# Reshaping a minibinder for a cyclin-dependent kinases regulatory subunit

Our target is a eukaryotic cyclin-dependent kinases regulatory subunit.

Target sequence: MSADQIQYSEKYFDAVYEYRHVILPAELTKLVPKSHLMTETEWRNLGVQQSPGWVHYMMHAPEPHVILFRRPRTDLPDPASTTSAAASGTSNNPDASKITNNVSVQG

Starting binder sequence: GPPKELTDLTAEEWIRLLEKVAEKHPEYKEKAEKAIEALRKYPGNPFETVLMAMASVGTIKASNRMMRLLKEQLEKEQNQ

The predicted pose of the binder on its target:
């Protein structure tokens, strides 16, 4: 199945959104609609495997094998429903640990 | 206020950033040239234009690393 050949980028961030792109193999690229942005069902049917909430938001790509996704950031506490809201209970996030990857970045 | 993000850059700012990273990292020169060409040709959103153009050349690992280098360069210029 060509889905094993789908490549997934790291996430990129601005203040509001996180972004990711995927690169499709040629066989799957042929199945990408050229006239509309894909729904979650459609890109899952191509074999893209990622958590819910990603939105295919870019259409006029001269590179049909590159699919751009974005969603609201998931790496920040929700200020309306977490400890920053003060009316909510305590955070249940065990973030006393450092969230540092051990992988060295060649730069 | 918050520092400028890659998503906030104009096409001219992107071109300068891409040139700087490509000069420091010659292995990414082809990706940078593709992105600069696309920025001059297409008047749309610069961030998305750069992503699409860079992904057309090389591997996703190379695209990931180049995006990281671009972000690091932007942050360095803002932090002094």
């Amino acid at each position: 199945m060509s889905a094993d050949q789908i490549q997934y980028s790291e996430k990129y961030f601005d203040a509001v959104y996180e972004y990711r792109h995927v690169i499709l193999p040629a066989e799957l690229t042929k199945l990408v609609p050229k006239s509309h942005l894909m729904t979650e069902t459609e890109w899952r049917n191509l074999g893209v495997q990622q958590s819910p909430g990603w939105v295919h938001y870019m259409m006029h790509a001269p590179e049909p094998h590159v699919i751009l996704f974005r969603r609201p950031r998931t790496d920040l506490p929700d200020p309306a429903s977490t400890t920053s809201a003060a009316a909510s209970g305590t955070s249940n996030n065990p973030d006393a640990s450092k969230i540092t990857n051990n992988v060295s970045v060649q730069g | 206020g918050p520092p400028k993000e890659l998503t906030d850059l104009t096409a001219e700012e992107w071109i300068r950033l891409l040139e700087k990273v490509a000069e420091k990292h010659p292995e990414y020169k082809e990706k940078a040239e593709k992105a600069i060409e696309a920025l001059r040709k297409y008047p749309g959103n610069p961030f998305e234009t750069v992503l699409m153009a860079m992904a057309s050349v090389g591997t996703i690992k190379a695209s990931n690393r180049m995006m990281r280098l671009l972000k690091e360069q932007l942050e360095k210029e803002q932090n002094q």

Every structure and binding outcome here is a computer prediction, with nothing measured at the bench.

## Variant 1

We begin with three binder substitutions: I to V at position 60, S to F at position 63 and R to M at position 68. All lie in helix 4, where I60 rests against target Q7, Y8, S9 and I23, S63 grazes target H21, and R68 forms a salt bridge with target E10.

The calculation disfavors this variant and cannot place it reliably. Lost packing, crowding or the missing charge could each contribute.

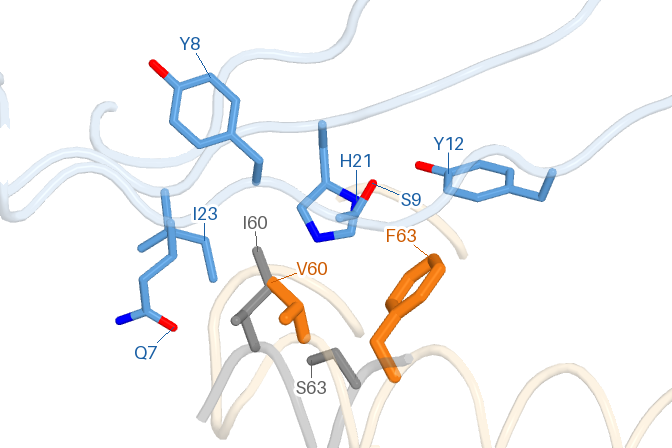
Binder positions 60 (I to V) and 63 (S to F), old side chains gray and new ones orange, with target Q7, S9, H21 and I23 in blue. Throughout, dashed lines are the polar contacts of just the one model drawn; some don't hold up in repeat predictions, and the text doesn't count them.

## Variant 2

Back on the starting design, we try E to S at position 5, M to Y at position 52 and R to K at position 68. Loop residue E5 touches target D14, M52 in helix 3 covers target E63, V66 and L68, and R68 supplies the salt bridge.

The calculation has no real preference, so we keep the starting design. The tyrosine adds contacts with target M58 and H60 and hydrogen-bonds to the M58 backbone. However, the serine only brushes target F13 and D14, and the lysine finds no lasting partner. Gains and losses may cancel.

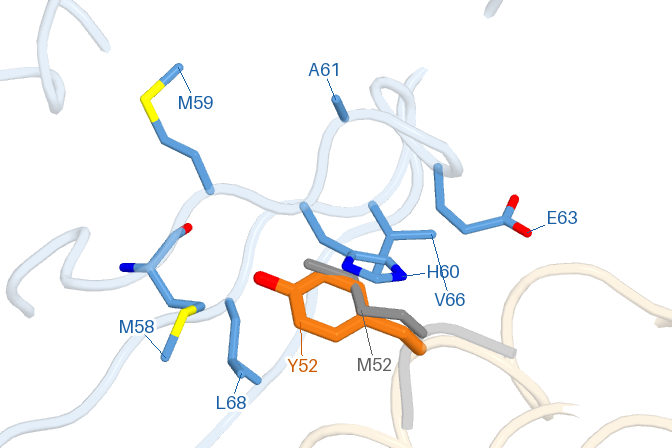
M to Y at position 52, with target M58, H60, E63, V66 and L68.

## Variant 3

Now consider F to W at position 47 with M to Y at position 52, both in helix 3. The phenylalanine leans on target Y19, and the methionine on target E63, V66 and L68.

This pair is strongly favored by the calculation and gives us the best design so far. Tryptophan spans target Y12 and Y19, while tyrosine again adds target M58, H60 and the backbone hydrogen bond. The larger aromatic side chains probably cover this surface more fully, though we cannot divide the credit.

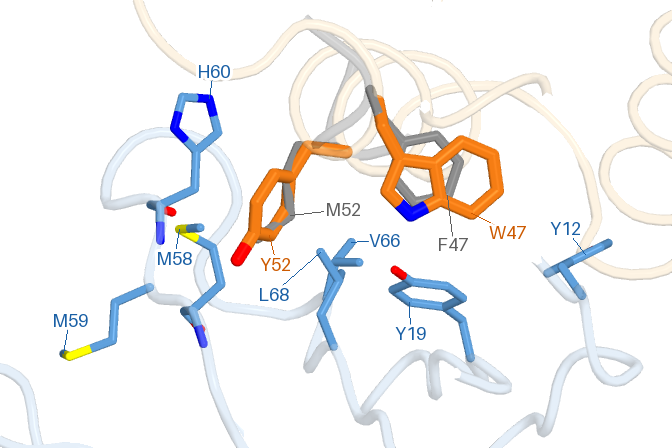
Binder positions 47 (F to W) and 52 (M to Y), with target Y12, Y19, M58 and H60.

## Variant 4

In the binder's loops, we take T to S at position 7 and T to D at position 59. T7 hydrogen-bonds to target D14 and touches target Y19; T59 has no stable partner.

The calculation strongly disfavors the result. Serine holds target D14 but loses Y19, aspartate skims target Q7, and binder L51 gains target Y12. Such small shifts hardly explain so large a drop.

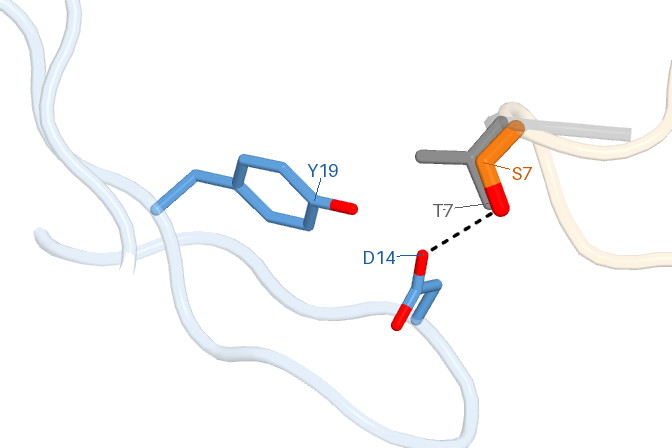
T to S at position 7, beside target D14 and Y19.

## Variant 5

Here G to K at position 58 joins T to S at position 7 and T to D at position 59. Of these loop residues, only T7 steadily touches the target, at D14 and Y19.

This combination is heavily disfavored, and its placement is uncertain. Glycine may allow a loop shape that lysine adopts less easily.

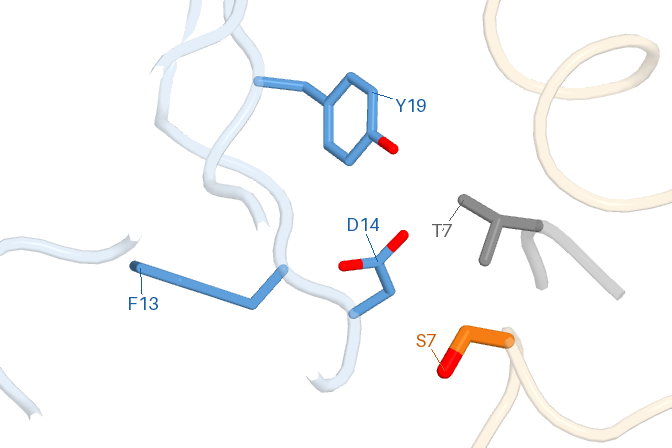
T to S at position 7, near target F13, D14 and Y19.

## Variant 6

Next come E to S at position 5, A to S at position 55 and T to D at position 59. Beforehand, E5 meets target D14, A55 in helix 3 meets target V66, and T59 makes no lasting contact.

The calculation favors this variant, so we carry all three forward. Both serines retain the old contacts, the aspartate grazes target Q7, and binder I60 gains a backbone hydrogen bond to that glutamine. Perhaps the start of helix 4 now sits better.

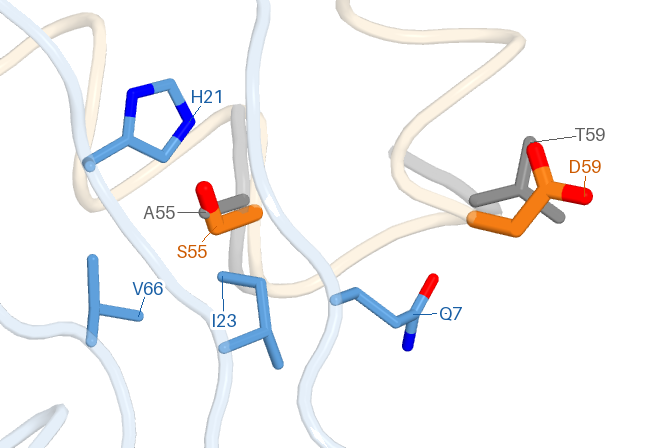
Binder positions 55 (A to S) and 59 (T to D), with target Q7, H21, I23 and V66.

## Variant 7

What about W to A at position 47 and I to P at position 60? The tryptophan bridges target Y12 and Y19. The isoleucine touches target Q7, Y8, S9 and I23 and makes that backbone bond.

The calculation comes down hard against them, offering no dependable binding arrangement. Alanine removes the aromatic surface, and proline has no backbone NH to donate, so either could be responsible.

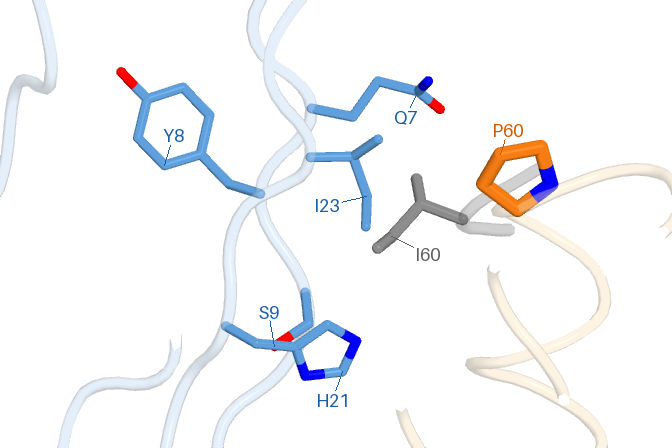
I to P at position 60, overlaid on the earlier design's pose near target Q7, Y8, S9 and I23.

## Variant 8

Along helix 3, we try L to Y at position 51, Y to M at position 52 and S to H at position 56. L51 touches target L68, Y52 covers target M58, H60, E63, V66 and L68, and S56 brushes target E63.

Strongly disfavored by the calculation, this variant has no trustworthy placement. It gives up the tyrosine at 52, and its two new rings may crowd the interface.

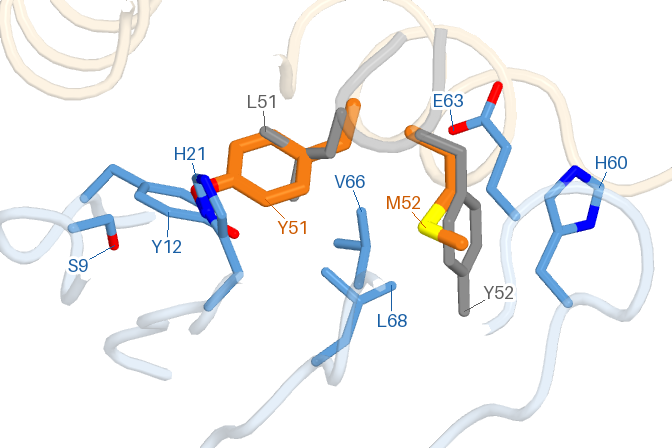
Binder positions 51 (L to Y) and 52 (Y to M), with target Y12, H21, V66 and L68.

## Variant 9

Take W to T at position 47, Y to N at position 52 and D to T at position 59. The two rings cover target Y12, Y19 and the patch around M58, while the aspartate skims target Q7.

The calculation disfavors this set by a wide margin, leaving the contacts unresolved. Small polar side chains probably cannot replace that much packing surface.

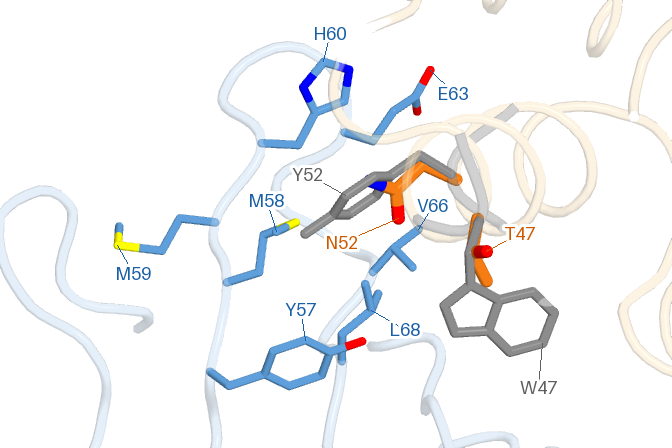
Binder positions 47 (W to T) and 52 (Y to N), overlaid on the earlier pose near target Y57, M58 and L68.

## Variant 10

We turn to D to E at position 8, Y to M at position 52 and D to P at position 59. Loop residue D8 lies near the similarly negative target D14, Y52 bonds to the target M58 backbone, and D59 grazes target Q7.

This variant is disfavored by the calculation. Glutamate has no steady partner, proline still grazes target Q7, and methionine loses target M58. That loss may outweigh new contacts from binder Y42 to target P62, and from binder L51 and S55 to target H21.

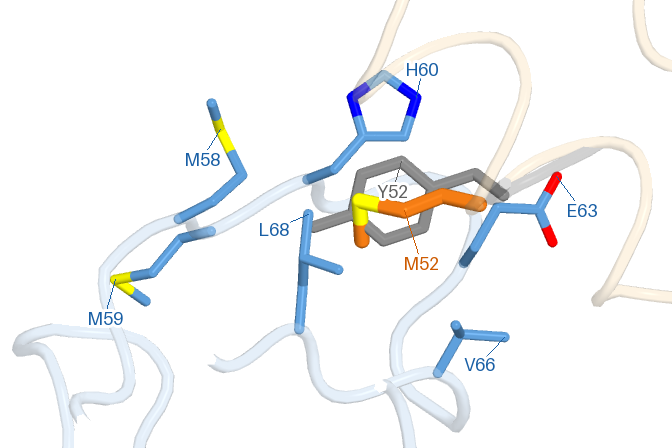
Y to M at position 52, with target M58, H60, E63, V66 and L68.

## Variant 11

Now we combine W to F at position 47, Y to Q at position 52 and N to E at position 64. The rings occupy the target's Y12/Y19 and M58 patches. In helix 4, N64 hydrogen-bonds to target Y12 and the E10 backbone.

The calculation sharply disfavors the combination and settles on no clear complex. Reduced aromatic packing may hurt, as may a new negative charge beside target E10.

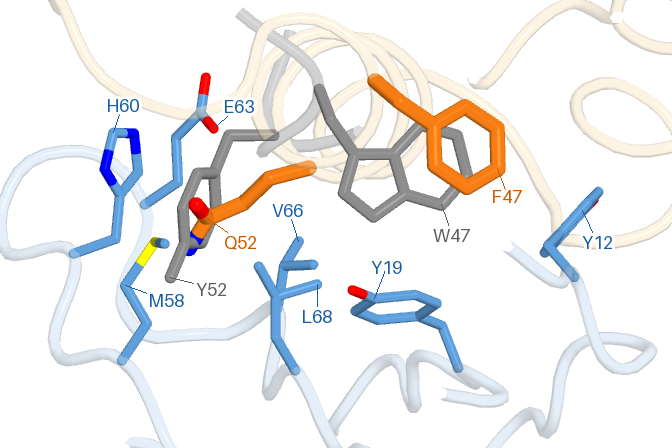
Binder positions 47 (W to F) and 52 (Y to Q), with target Y12, Y19, M58 and H60.

## Variant 12

Returning to the loops, we have T to S at position 7, D to E at position 8 and N to K at position 45. T7 contacts target D14 and Y19, D8 sits near that same acid, and N45 just reaches target M58.

The trio is favored by the calculation and enters the best design so far. Serine keeps the hydrogen bond and, this time, both partners. Glutamate only brushes target D14, and lysine lies against target M58. Eased repulsion and packing by lysine's long hydrocarbon stem are both plausible reasons.

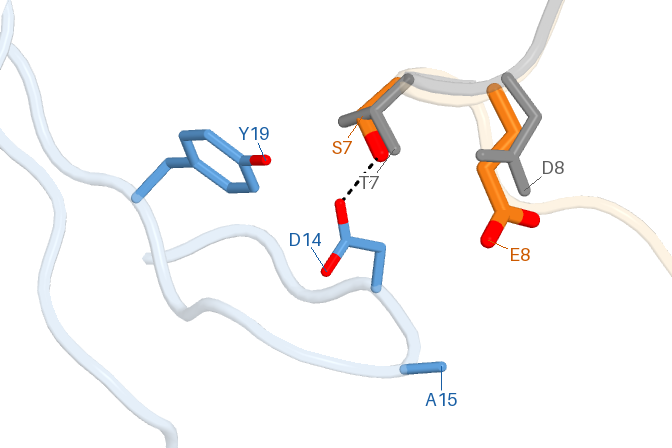
Binder positions 7 (T to S) and 8 (D to E), with target D14, A15 and Y19.

## Variant 13

Consider S to H at position 7, L to N at position 51 and Y to K at position 52. The serine bonds to target D14, the leucine touches target L68, and the tyrosine covers the patch around target M58 and V66.

The calculation strongly disfavors these substitutions and yields no reliable geometry. Putting an amide and a charge against largely hydrophobic residues is probably costly.

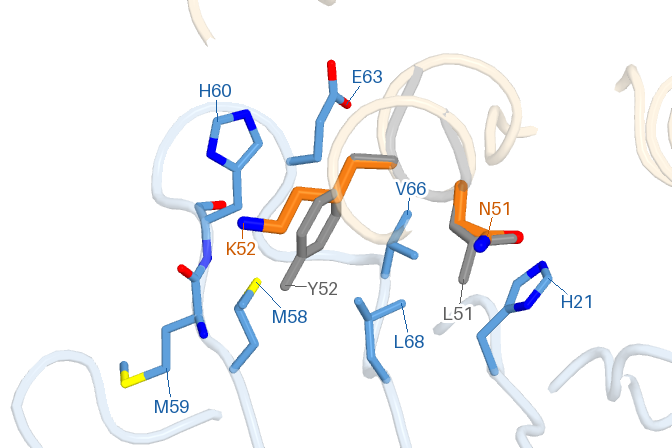
Binder positions 51 (L to N) and 52 (Y to K), overlaid on the earlier pose near target M58, V66 and L68.

## Variant 14

Here we have W to L at position 47, S to T at position 55 and G to K at position 58. W47 spans target Y12 and Y19. S55 now hydrogen-bonds to target H21, touches target I23 and V66, and has a backbone bond to target H65. G58 has one to target Q7.

This variant is heavily disfavored, with contacts too uncertain to read. The lost ring, an added methyl group or a less flexible loop could each matter.

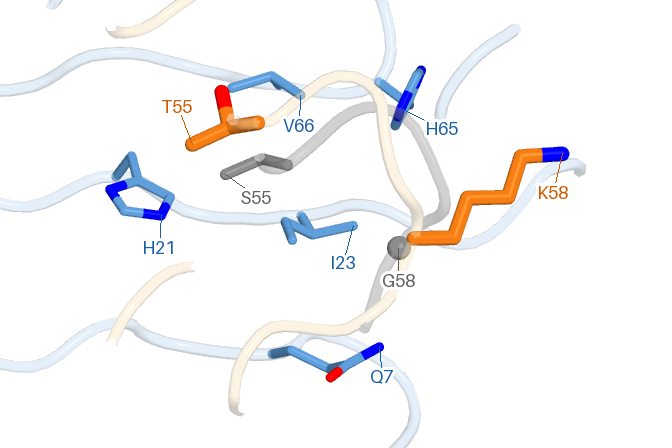
Binder positions 55 (S to T) and 58 (G to K), with target Q7, H21, I23 and H65.

## Variant 15

Suppose we make Y to F at position 52, S to I at position 55 and M to Y at position 67. The tyrosine and serine hydrogen-bond to the target's M58 backbone and H21 respectively; M67 in helix 4 touches target Y12.

By a large margin, the calculation disfavors it. Much of the packing survives, including that on target Y12, but positions 52 and 55 lose their hydrogen bonds, and binder Y42 leaves target H60. This suggests that the hydroxyls offer something bulk cannot.

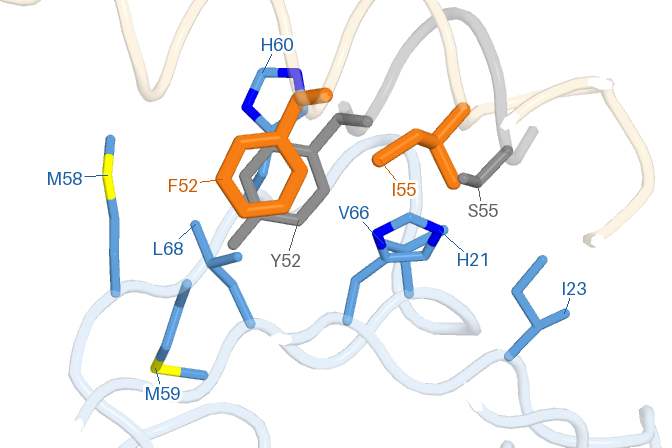
Binder positions 52 (Y to F) and 55 (S to I), with target H21, M58, H60 and V66.

## Variant 16

We pair Y to M at position 52 with S to A at position 56. The tyrosine's partners include target M58 and H60, and the serine makes a backbone hydrogen bond to target H65.

The pair is strongly disfavored by the calculation. Alanine preserves that bond and touches target E63, whereas methionine gains target A61 but loses M58 and H60. The missing tyrosine seems the likelier cause.

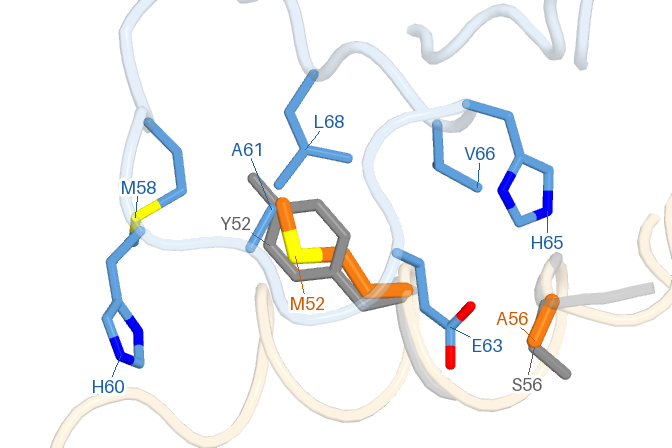
Binder positions 52 (Y to M) and 56 (S to A), with target M58, H60, A61 and H65.

## Variant 17

Now take W to A at position 47, Y to F at position 52 and S to P at position 55. Their main target partners are, in turn, Y12 and Y19, the M58 patch, and H21.

The calculation heavily disfavors this variant and cannot position it with confidence. Besides the loss of a ring system and two hydroxyls, proline may distort helix 3.

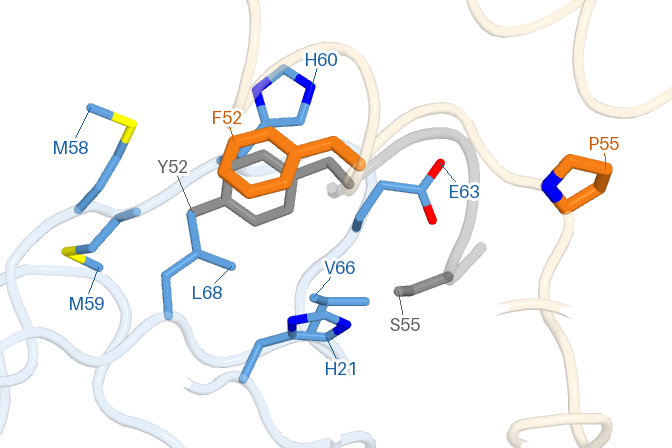
Binder positions 52 (Y to F) and 55 (S to P), overlaid on the earlier pose near target H21, M58 and V66.

## Variant 18

We try E to W at position 48, S to H at position 55 and I to Y at position 60. In helix 3, E48 hydrogen-bonds to target Y57 and touches target M58 and L68. S55 bonds to target H21, and I60 rests on target Q7, Y8, S9 and I23.

The set is strongly disfavored by the calculation, with no convincing complex. Three larger side chains may simply not fit.

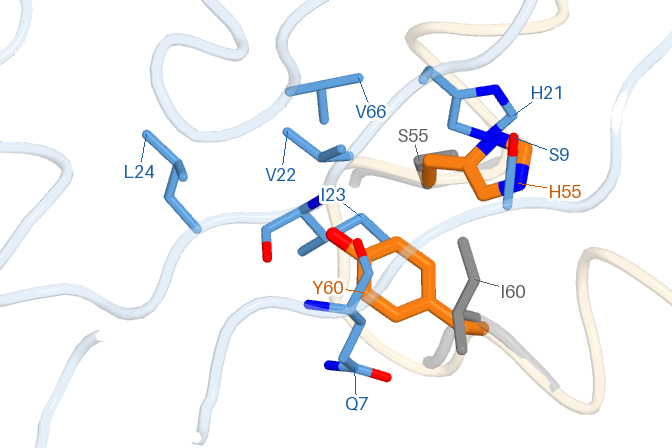
Binder positions 55 (S to H) and 60 (I to Y), overlaid on the earlier pose near target Q7, H21 and I23.

## What this target wants

Our best design overall is variant 12, which also inherits the substitutions of variants 3 and 6. The calculation strongly favors it over the start and predicts its interface confidently.

Final sequence: GPPKSLSELTAEEWIRLLEKVAEKHPEYKEKAEKAIEALRKYPGKPWETVLYAMSSVGDIKASNRMMRLLKEQLEKEQNQ

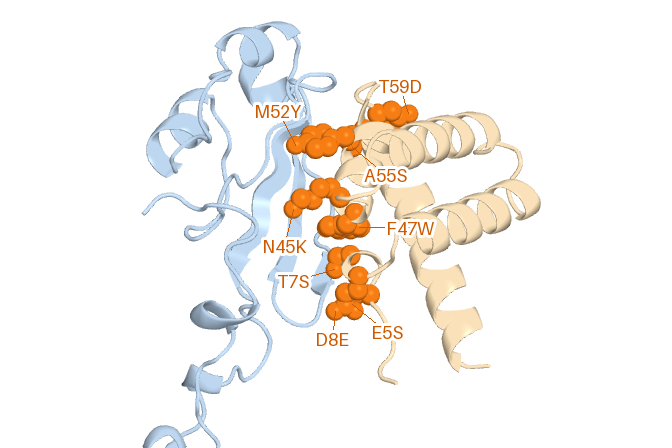
The whole final complex, target pale blue and binder pale orange, with side chains that differ from the start as orange spheres.

Because substitutions come in groups, our lessons for single positions are inferences. The predictions favor two aromatic anchors on binder helix 3: W47 across target Y12 and Y19, and Y52 covering the M58 patch while bonding to its backbone. Between them, they favor keeping E48 for target Y57 and hydrophobic L51 for target L68, followed by small serines at 55 and 56 and glycine at 58.

On helix 4, the favored design retains I60 and M67 for packing, N64 for hydrogen bonds and R68 for the salt bridge to target E10. Its loops offer serines to target D14 and a lysine to target M58.

For predicted binding, avoid shrinking the anchors, removing the hydroxyls at 52 and 55, crowding the small positions or putting proline into the contacting helices.